# Tuning a minibinder against the PAN domain of EP1-like glycoprotein 3

The target is the PAN domain of EP1-like glycoprotein 3 from Arabidopsis thaliana.

Target sequence: CDPKTFHYFKIEGADSFMTKYNGGSSTTESACGDKCTRDCKCLGFFYNRKSSRCWLGYELKTLTRTGDSSLVAYVKAP

Starting binder: GKLEEVANKVVDLVKDFKRDIKQYPDNAEAYRREARMAADFLMKRLDNMKGESKKIIKSIKRILRIFKRKVKKKKELPISEKELKKKLKKILN

Backbone model:
Amino acid sequence: CDPKTFHYFKIEGADSFMTKYNGGSSTTESACGDKCTRDCKCLGFFYNRKSSRCWLGYELKTLTRTGDSSLVAYVKAP
Amino acid sequence: GKLEEVANKVVDLVKDFKRDIKQYPDNAEAYRREARMAADFLMKRLDNMKGESKKIIKSIKRILRIFKRKVKKKKELPISEKELKKKLKKILN
């Protein structure tokens, strides 16, 4: 996939179902984004700014808004 | 310990899945897919626990495999949250 064909749409205070059970990986927000960008199957990523935890999203239909401003979602968009 | 932490996550997974699939029926298949993925993550975590009881790991993995199968087949889980907590507590002892 060509990273020039999309951008990330940011959604503050959002997570997915899986982030509660998968501990994610300890990365920077930038490195988390780089991982998703390099993975053509990745649809977006979730990041917890308080804990510095990263999750790659391969399913986005469980994305929901939360009251937790430390959580952010980034969705690949054309 | 680490095994107790995973057991707690198994309880949370079952509880949260049952609630969310009822609350968001239009997205039920997405929740089923993510619940199966979550079960796989927990089983992989158990497989990486060197030095832990293989009997306890096998027992927790069996619960996760049953959960995955029921989710895939769109069937009700036969065990309540309370019964599941008791079962996992017994396995850990």

Every structure and every effect on binding described here is computed, and none is measured in an experiment.

## The helices facing target Phe17 and Tyr21

The starting binder is our first template, and the first mutant has valine in place of Leu13, leucine in place of Arg33 and alanine in place of Phe41. Leu13 rests on target Phe17 and Tyr21, Arg33 forms a salt bridge with target Glu59, and Phe41 lies against target Asn22. The result is a large predicted loss, with no reliable binding arrangement. Shrinking the hydrophobic side chains and removing the charge pair could each contribute.

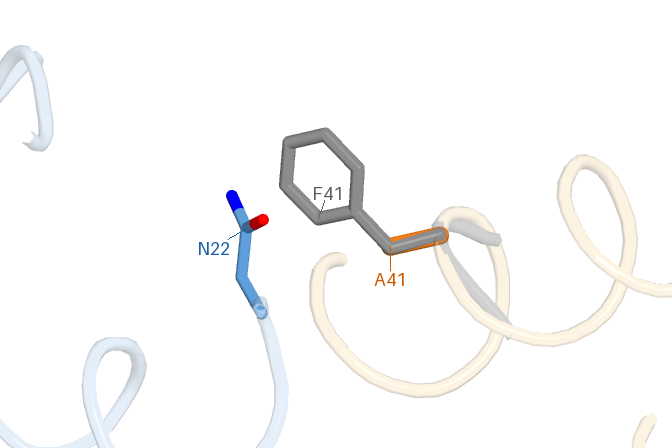
Alanine in place of Phe41 near target Asn22, overlaid on the template's pose, with the old side chain gray, the new one orange and the target blue. These views use one predicted model apiece and draw its polar contacts as dashes; a bond that most other predictions lack is treated as absent in the text.

Next comes glutamate in place of Asp16, a first-helix residue that touches target Phe17 and Tyr21 and hydrogen-bonds to the tyrosine. This swap is predicted to weaken binding, and the binder's placement becomes uncertain. Since the charge is unchanged, the extra length may be what spoils the fit.

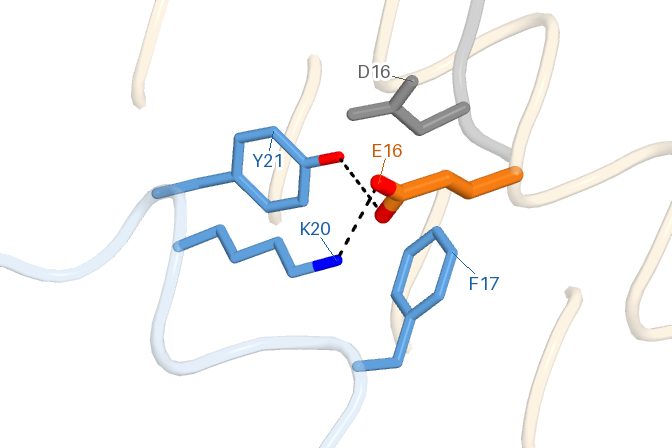
Glutamate in place of Asp16, with target Phe17, Lys20 and Tyr21.

Another mutant puts isoleucine in place of both Asp16 and the binder's own Phe17, which only grazes target Phe17, and leucine in place of Phe41, the partner of target Asn22. It is predicted to destabilize the complex greatly, leaving no dependable pose. Isoleucine cannot make aspartate's hydrogen bond, though the missing aromatic rings may also matter.

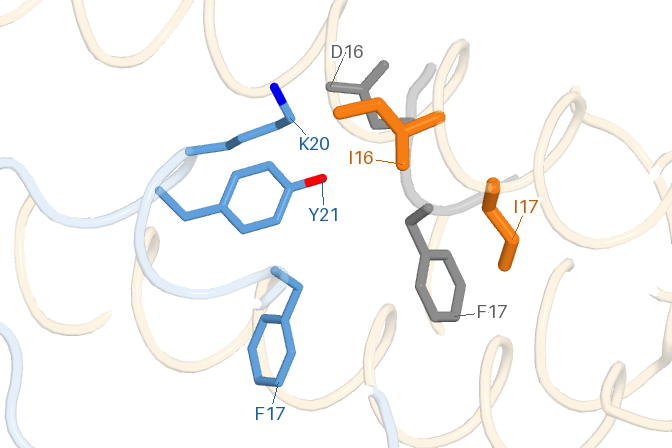
Isoleucine in place of binder Asp16 and Phe17, with target Phe17, Lys20 and Tyr21.

On the second helix, isoleucine goes in place of Ala38, which sits against target Tyr21. Predicted binding falls sharply, and no convincing pose emerges. In this template, the branched side chain may be hard to accommodate.

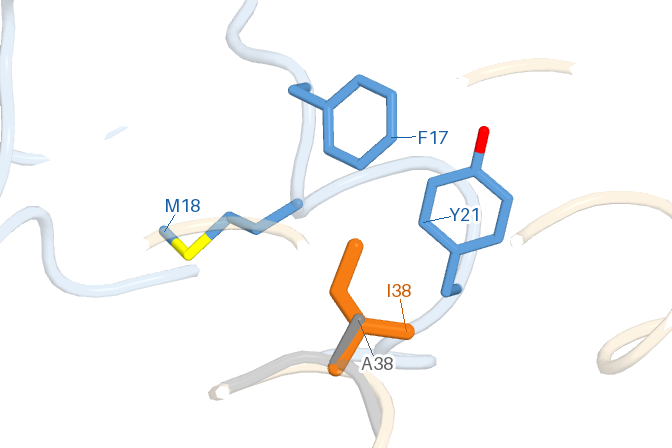
Isoleucine in place of Ala38, overlaid on the template's pose, with target Phe17, Met18 and Tyr21.

Tyrosine in place of Glu34 alters a well-connected residue. The glutamate hydrogen-bonds to target Thr62 and the backbone of Phe17 and Met18, while nestling against those residues and Glu59. The swap is predicted to diminish binding severely, and the binder has no clear placement. A bulky ring probably cannot reproduce the carboxylate's bonds.

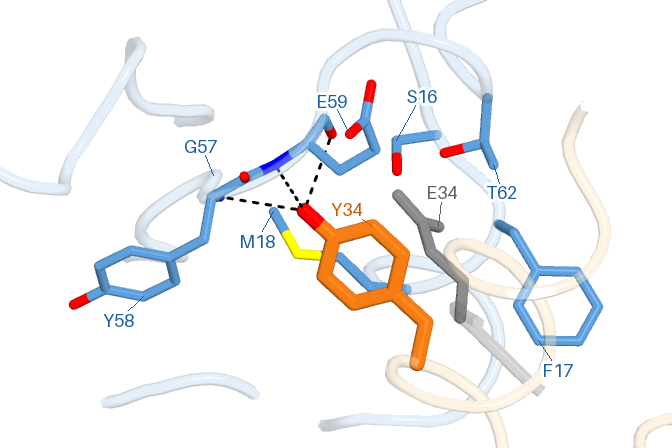
Tyrosine in place of Glu34, among target residues including Phe17, Met18, Glu59 and Thr62.

## The rim, from target Lys20 to Thr62

Threonine in place of Asp12 changes a first-helix residue that just brushes target Tyr21. This gives a predicted loss. Threonine touches the ring just as lightly, but binder Lys9 loses its hydrogen bond to the backbone of target Lys20. The aspartate may help position that lysine.

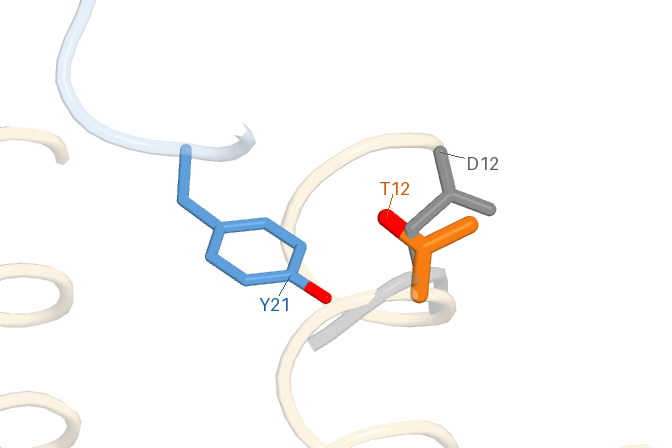
Threonine in place of Asp12, beside target Tyr21.

The next mutant has methionine in place of Asn27 and glutamine in place of both Tyr31 and Arg33. Asn27, in a loop, hydrogen-bonds to the backbone of target Lys61, Tyr31 leans on target Phe17 and Thr62, and Arg33 pairs with target Glu59. Together the swaps are predicted to weaken binding greatly, and the pose is unresolved. Polar, aromatic and charged contacts change at once, so no single cause stands out.

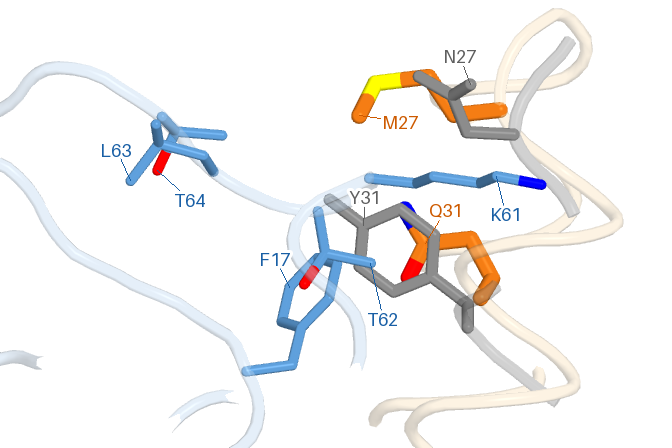
Glutamine in place of Tyr31 and methionine in place of Asn27, with target Phe17 and Lys61 through Thr64.

Glutamate in place of Asp16 returns, now with leucine in place of Tyr31 and valine in place of Leu42. Asp16 and Tyr31 both contact target Phe17, while Leu42 skims target Tyr21. The predicted loss is large, with no trustworthy pose. The glutamate alone was less costly, suggesting that one or both smaller side chains add to the damage.

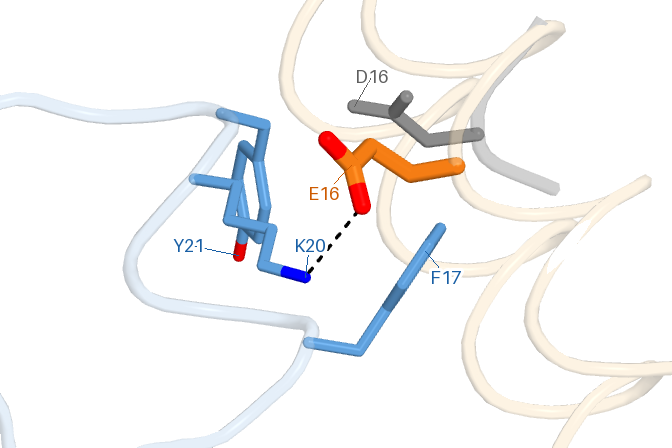
Glutamate in place of Asp16, near target Phe17, Lys20 and Tyr21.

Now consider glutamate in place of Lys9, proline in place of Ala30 and glycine in place of Ala35. Lys9 bonds to the backbone of target Lys20, Ala30 meets target Glu59, and Ala35 lightly touches target Phe17. This mutant is predicted to destabilize the complex severely, and its docking is uncertain. Proline and glycine may unsettle the second helix, and glutamate cannot donate lysine's hydrogen bond.

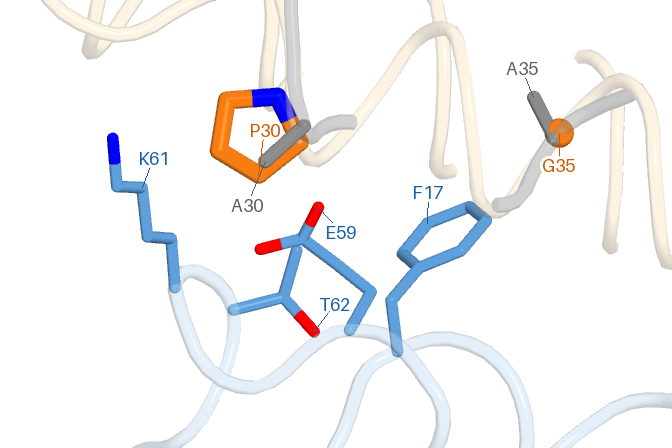
Proline in place of Ala30 and glycine in place of Ala35, overlaid on the template's pose, with target Phe17, Glu59, Lys61 and Thr62.

## Position 20 and the binder's periphery

Lysine in place of Asp20 comes with valine in place of Ala39 and aspartate in place of Pro78. Of the old residues, only Asp20 steadily touches the target, at Phe17. Predicted binding is essentially unchanged. The lysine keeps that contact, the other new residues make no lasting ones, and a backbone hydrogen bond links binder Asp12 to target Tyr21. Position 20 seems not to need a negative charge.

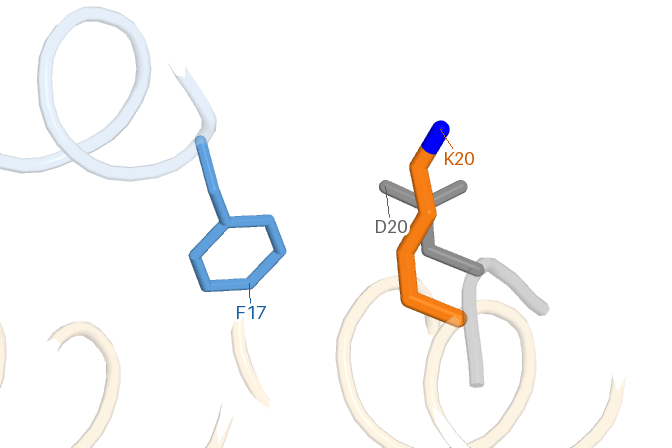
Lysine in place of Asp20, beside target Phe17.

On the third helix, lysine goes in place of Arg62, which has no regular contact with the target. The predicted effect is neutral, and the template stays as it is. Lysine also stays clear of the target and preserves the charge, so there is probably little for the interface to sense.

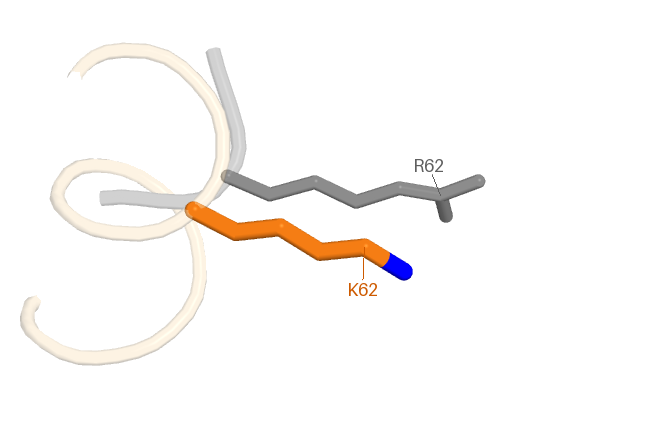
Lysine in place of Arg62, with no target residue near enough to show.

## Around target Phe17, Met18 and Tyr21

This mutant has isoleucine in place of both Asp20 and Ala38, plus aspartate in place of Pro78. Asp20 touches target Phe17, Ala38 touches target Tyr21, and Pro78 sits in a loop with no steady target contact. The combination brings a large predicted gain and becomes the template.

Ile20 stays against target Phe17, Ile38 spans target Phe17, Met18 and Tyr21, and Asp78 remains off the interface. Binder Asp16 leaves target Phe17 and gains a salt bridge with Lys20. Binder Glu34 trades its bond to the target's Phe17 backbone for one to Ser16, and binder Lys9 loses its backbone bond.

Ile38 alone gave a large predicted loss, so context matters. Perhaps the two isoleucines together form a better hydrophobic surface for the target's rings, but no single swap can take the credit.

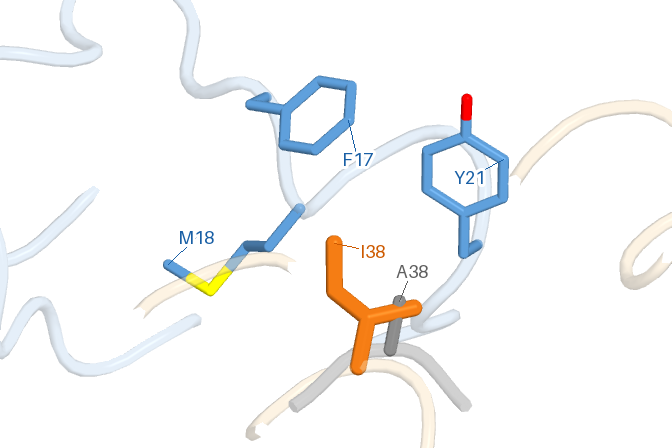
Isoleucine in place of Ala38, with target Phe17, Met18 and Tyr21.

The new template receives glutamate in place of Asp16, aspartate in place of Asn27 and methionine in place of Glu34. The old residues bond to target Lys20 and Tyr21, the Lys61 backbone, and Ser16 and Thr62, respectively. The swaps are predicted to diminish binding. Glu16 only rests on target Phe17, Asp27 hardly reaches Lys61, and Met34 fills its site without hydrogen bonds. Binder Asp12 picks up a bond to target Tyr21, apparently too little to compensate.

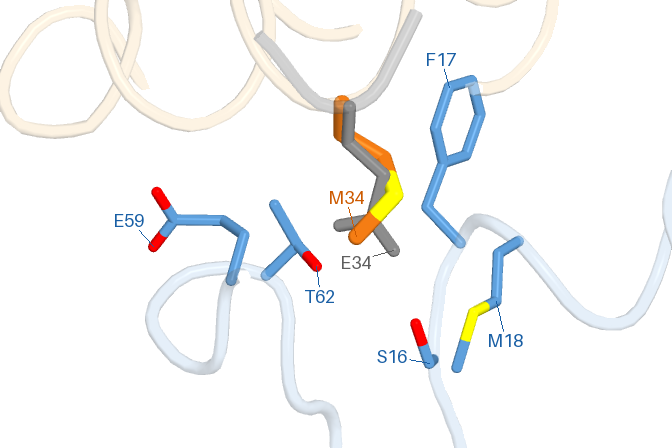
Methionine in place of Glu34, with target Ser16, Phe17, Met18, Glu59 and Thr62.

Along the first helix, a mutant has methionine in place of Lys9, tyrosine in place of binder Phe17 and valine in place of Ile20. Lys9 now lies on target Tyr21, Ile20 meets target Phe17, and binder Phe17 grazes that same ring. A large predicted loss follows. Each new residue keeps its partner and binder Asp16 regains target Phe17, so the contacts do not explain the drop.

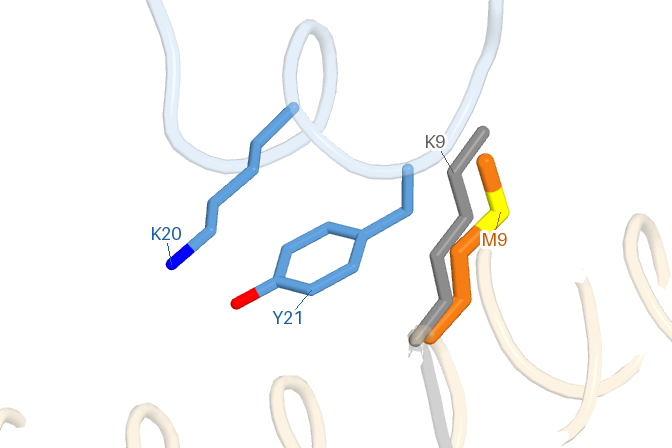
Methionine in place of Lys9, with target Lys20 and Tyr21.

Next are isoleucine in place of Asp12, valine in place of binder Phe17 and alanine in place of Ile38. Asp12 now rests against target Lys20, binder Phe17 is at the edge of target Phe17, and Ile38 covers target Phe17, Met18 and Tyr21. The mutant is predicted to weaken binding drastically and has no reliable pose. Alanine may leave a gap in this template, although the other swaps could share the blame.

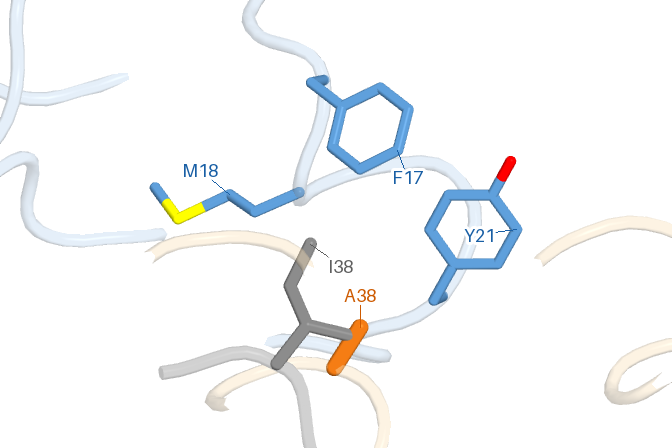
Alanine in place of Ile38, with target Phe17, Met18 and Tyr21.

Phenylalanine in place of Ile20, glutamine in place of Glu34 and valine in place of Ile38 all alter residues touching target Phe17. The predicted loss is again large. Phe20 extends to target Thr64, and binder Ala35 now meets target Phe17. However, Gln34 loses target Ser16 and Met18 while keeping the Thr62 bond, and Val38 no longer reaches target Phe17. The added contacts apparently cannot replace these central ones.

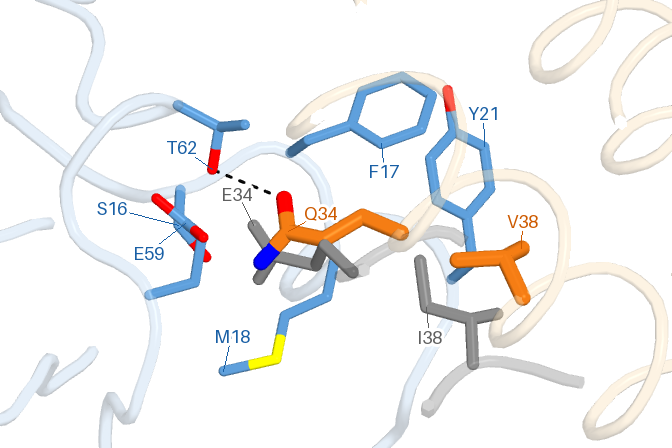
Glutamine in place of Glu34 and valine in place of Ile38, among target residues including Ser16, Phe17, Met18, Tyr21 and Thr62.

Valine in place of Ala35 enlarges a second-helix residue that scarcely reaches target Phe17. The swap is predicted to strengthen binding, and this mutant becomes the template. Val35 sits against the ring, which binder Asp16 also regains as binder Leu13 lets go. The added methyl groups likely fill spare room beside it.

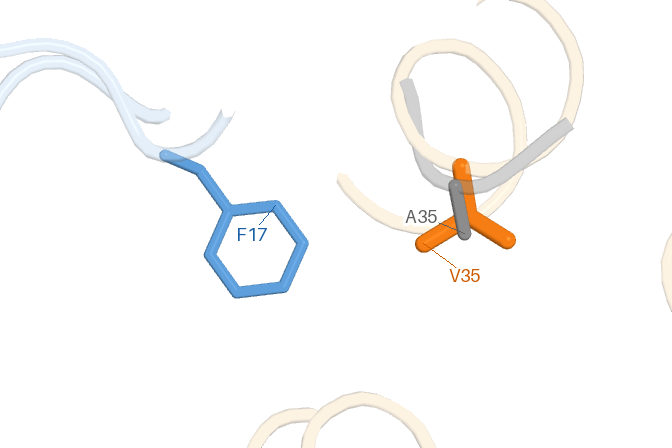
Valine in place of Ala35, beside target Phe17.

Methionine in place of Leu13 changes a residue now resting on target Tyr21. It is predicted to destabilize the complex. Methionine keeps that contact and binder Glu34 touches target Met18, but binder Arg19 comes close to target Lys20. Repulsion between those positive charges may contribute.

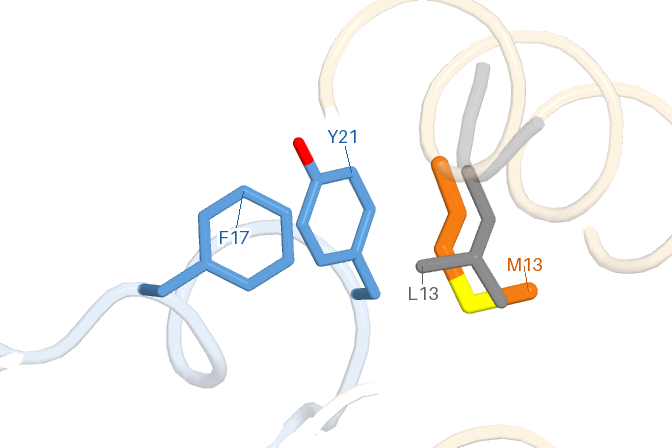
Methionine in place of Leu13, with target Phe17 and Tyr21.

## What this target wants from a binder

The best design carries Ile20, Val35, Ile38 and Asp78, for a large predicted gain over the start.

Final binder: GKLEEVANKVVDLVKDFKRIIKQYPDNAEAYRREVRMIADFLMKRLDNMKGESKKIIKSIKRILRIFKRKVKKKKELDISEKELKKKLKKILN

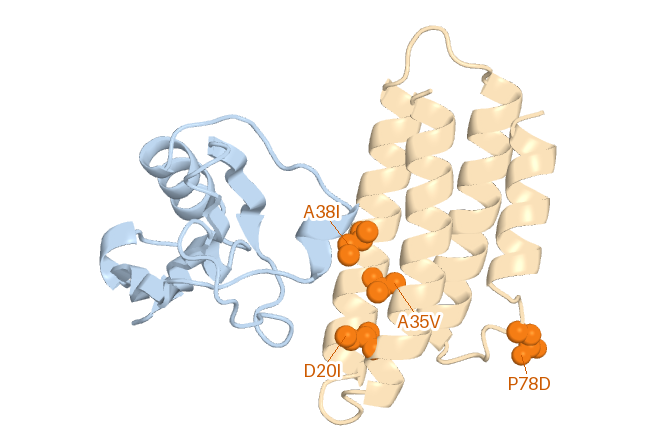
The final complex, with the target pale blue, the binder pale orange and side chains that differ from the start as orange spheres.

The predictions favor a fitted hydrophobic surface against target Phe17, Met18 and Tyr21, supplied by binder Leu13, Tyr31, Val35 and Ile38. Ile38 is favored only in company with Ile20 and Asp78, although neither is a steady contact in the final model. Binder Met37 and Phe41 extend the surface to target Tyr58 and Asn22.

Around that patch, the models prefer a short aspartate at binder position 16 for target Lys20 and Tyr21, and glutamate at 34 for target Ser16 and Thr62. Binder Arg33 pairs with target Glu59, though it was never changed alone.

The predictions argue against lengthening Asp16, putting an aromatic ring at 34, and using threonine at 12 or methionine at 13. Less directly, they discourage helix breakers in the second helix and shrinking Ile38 once its surroundings suit it.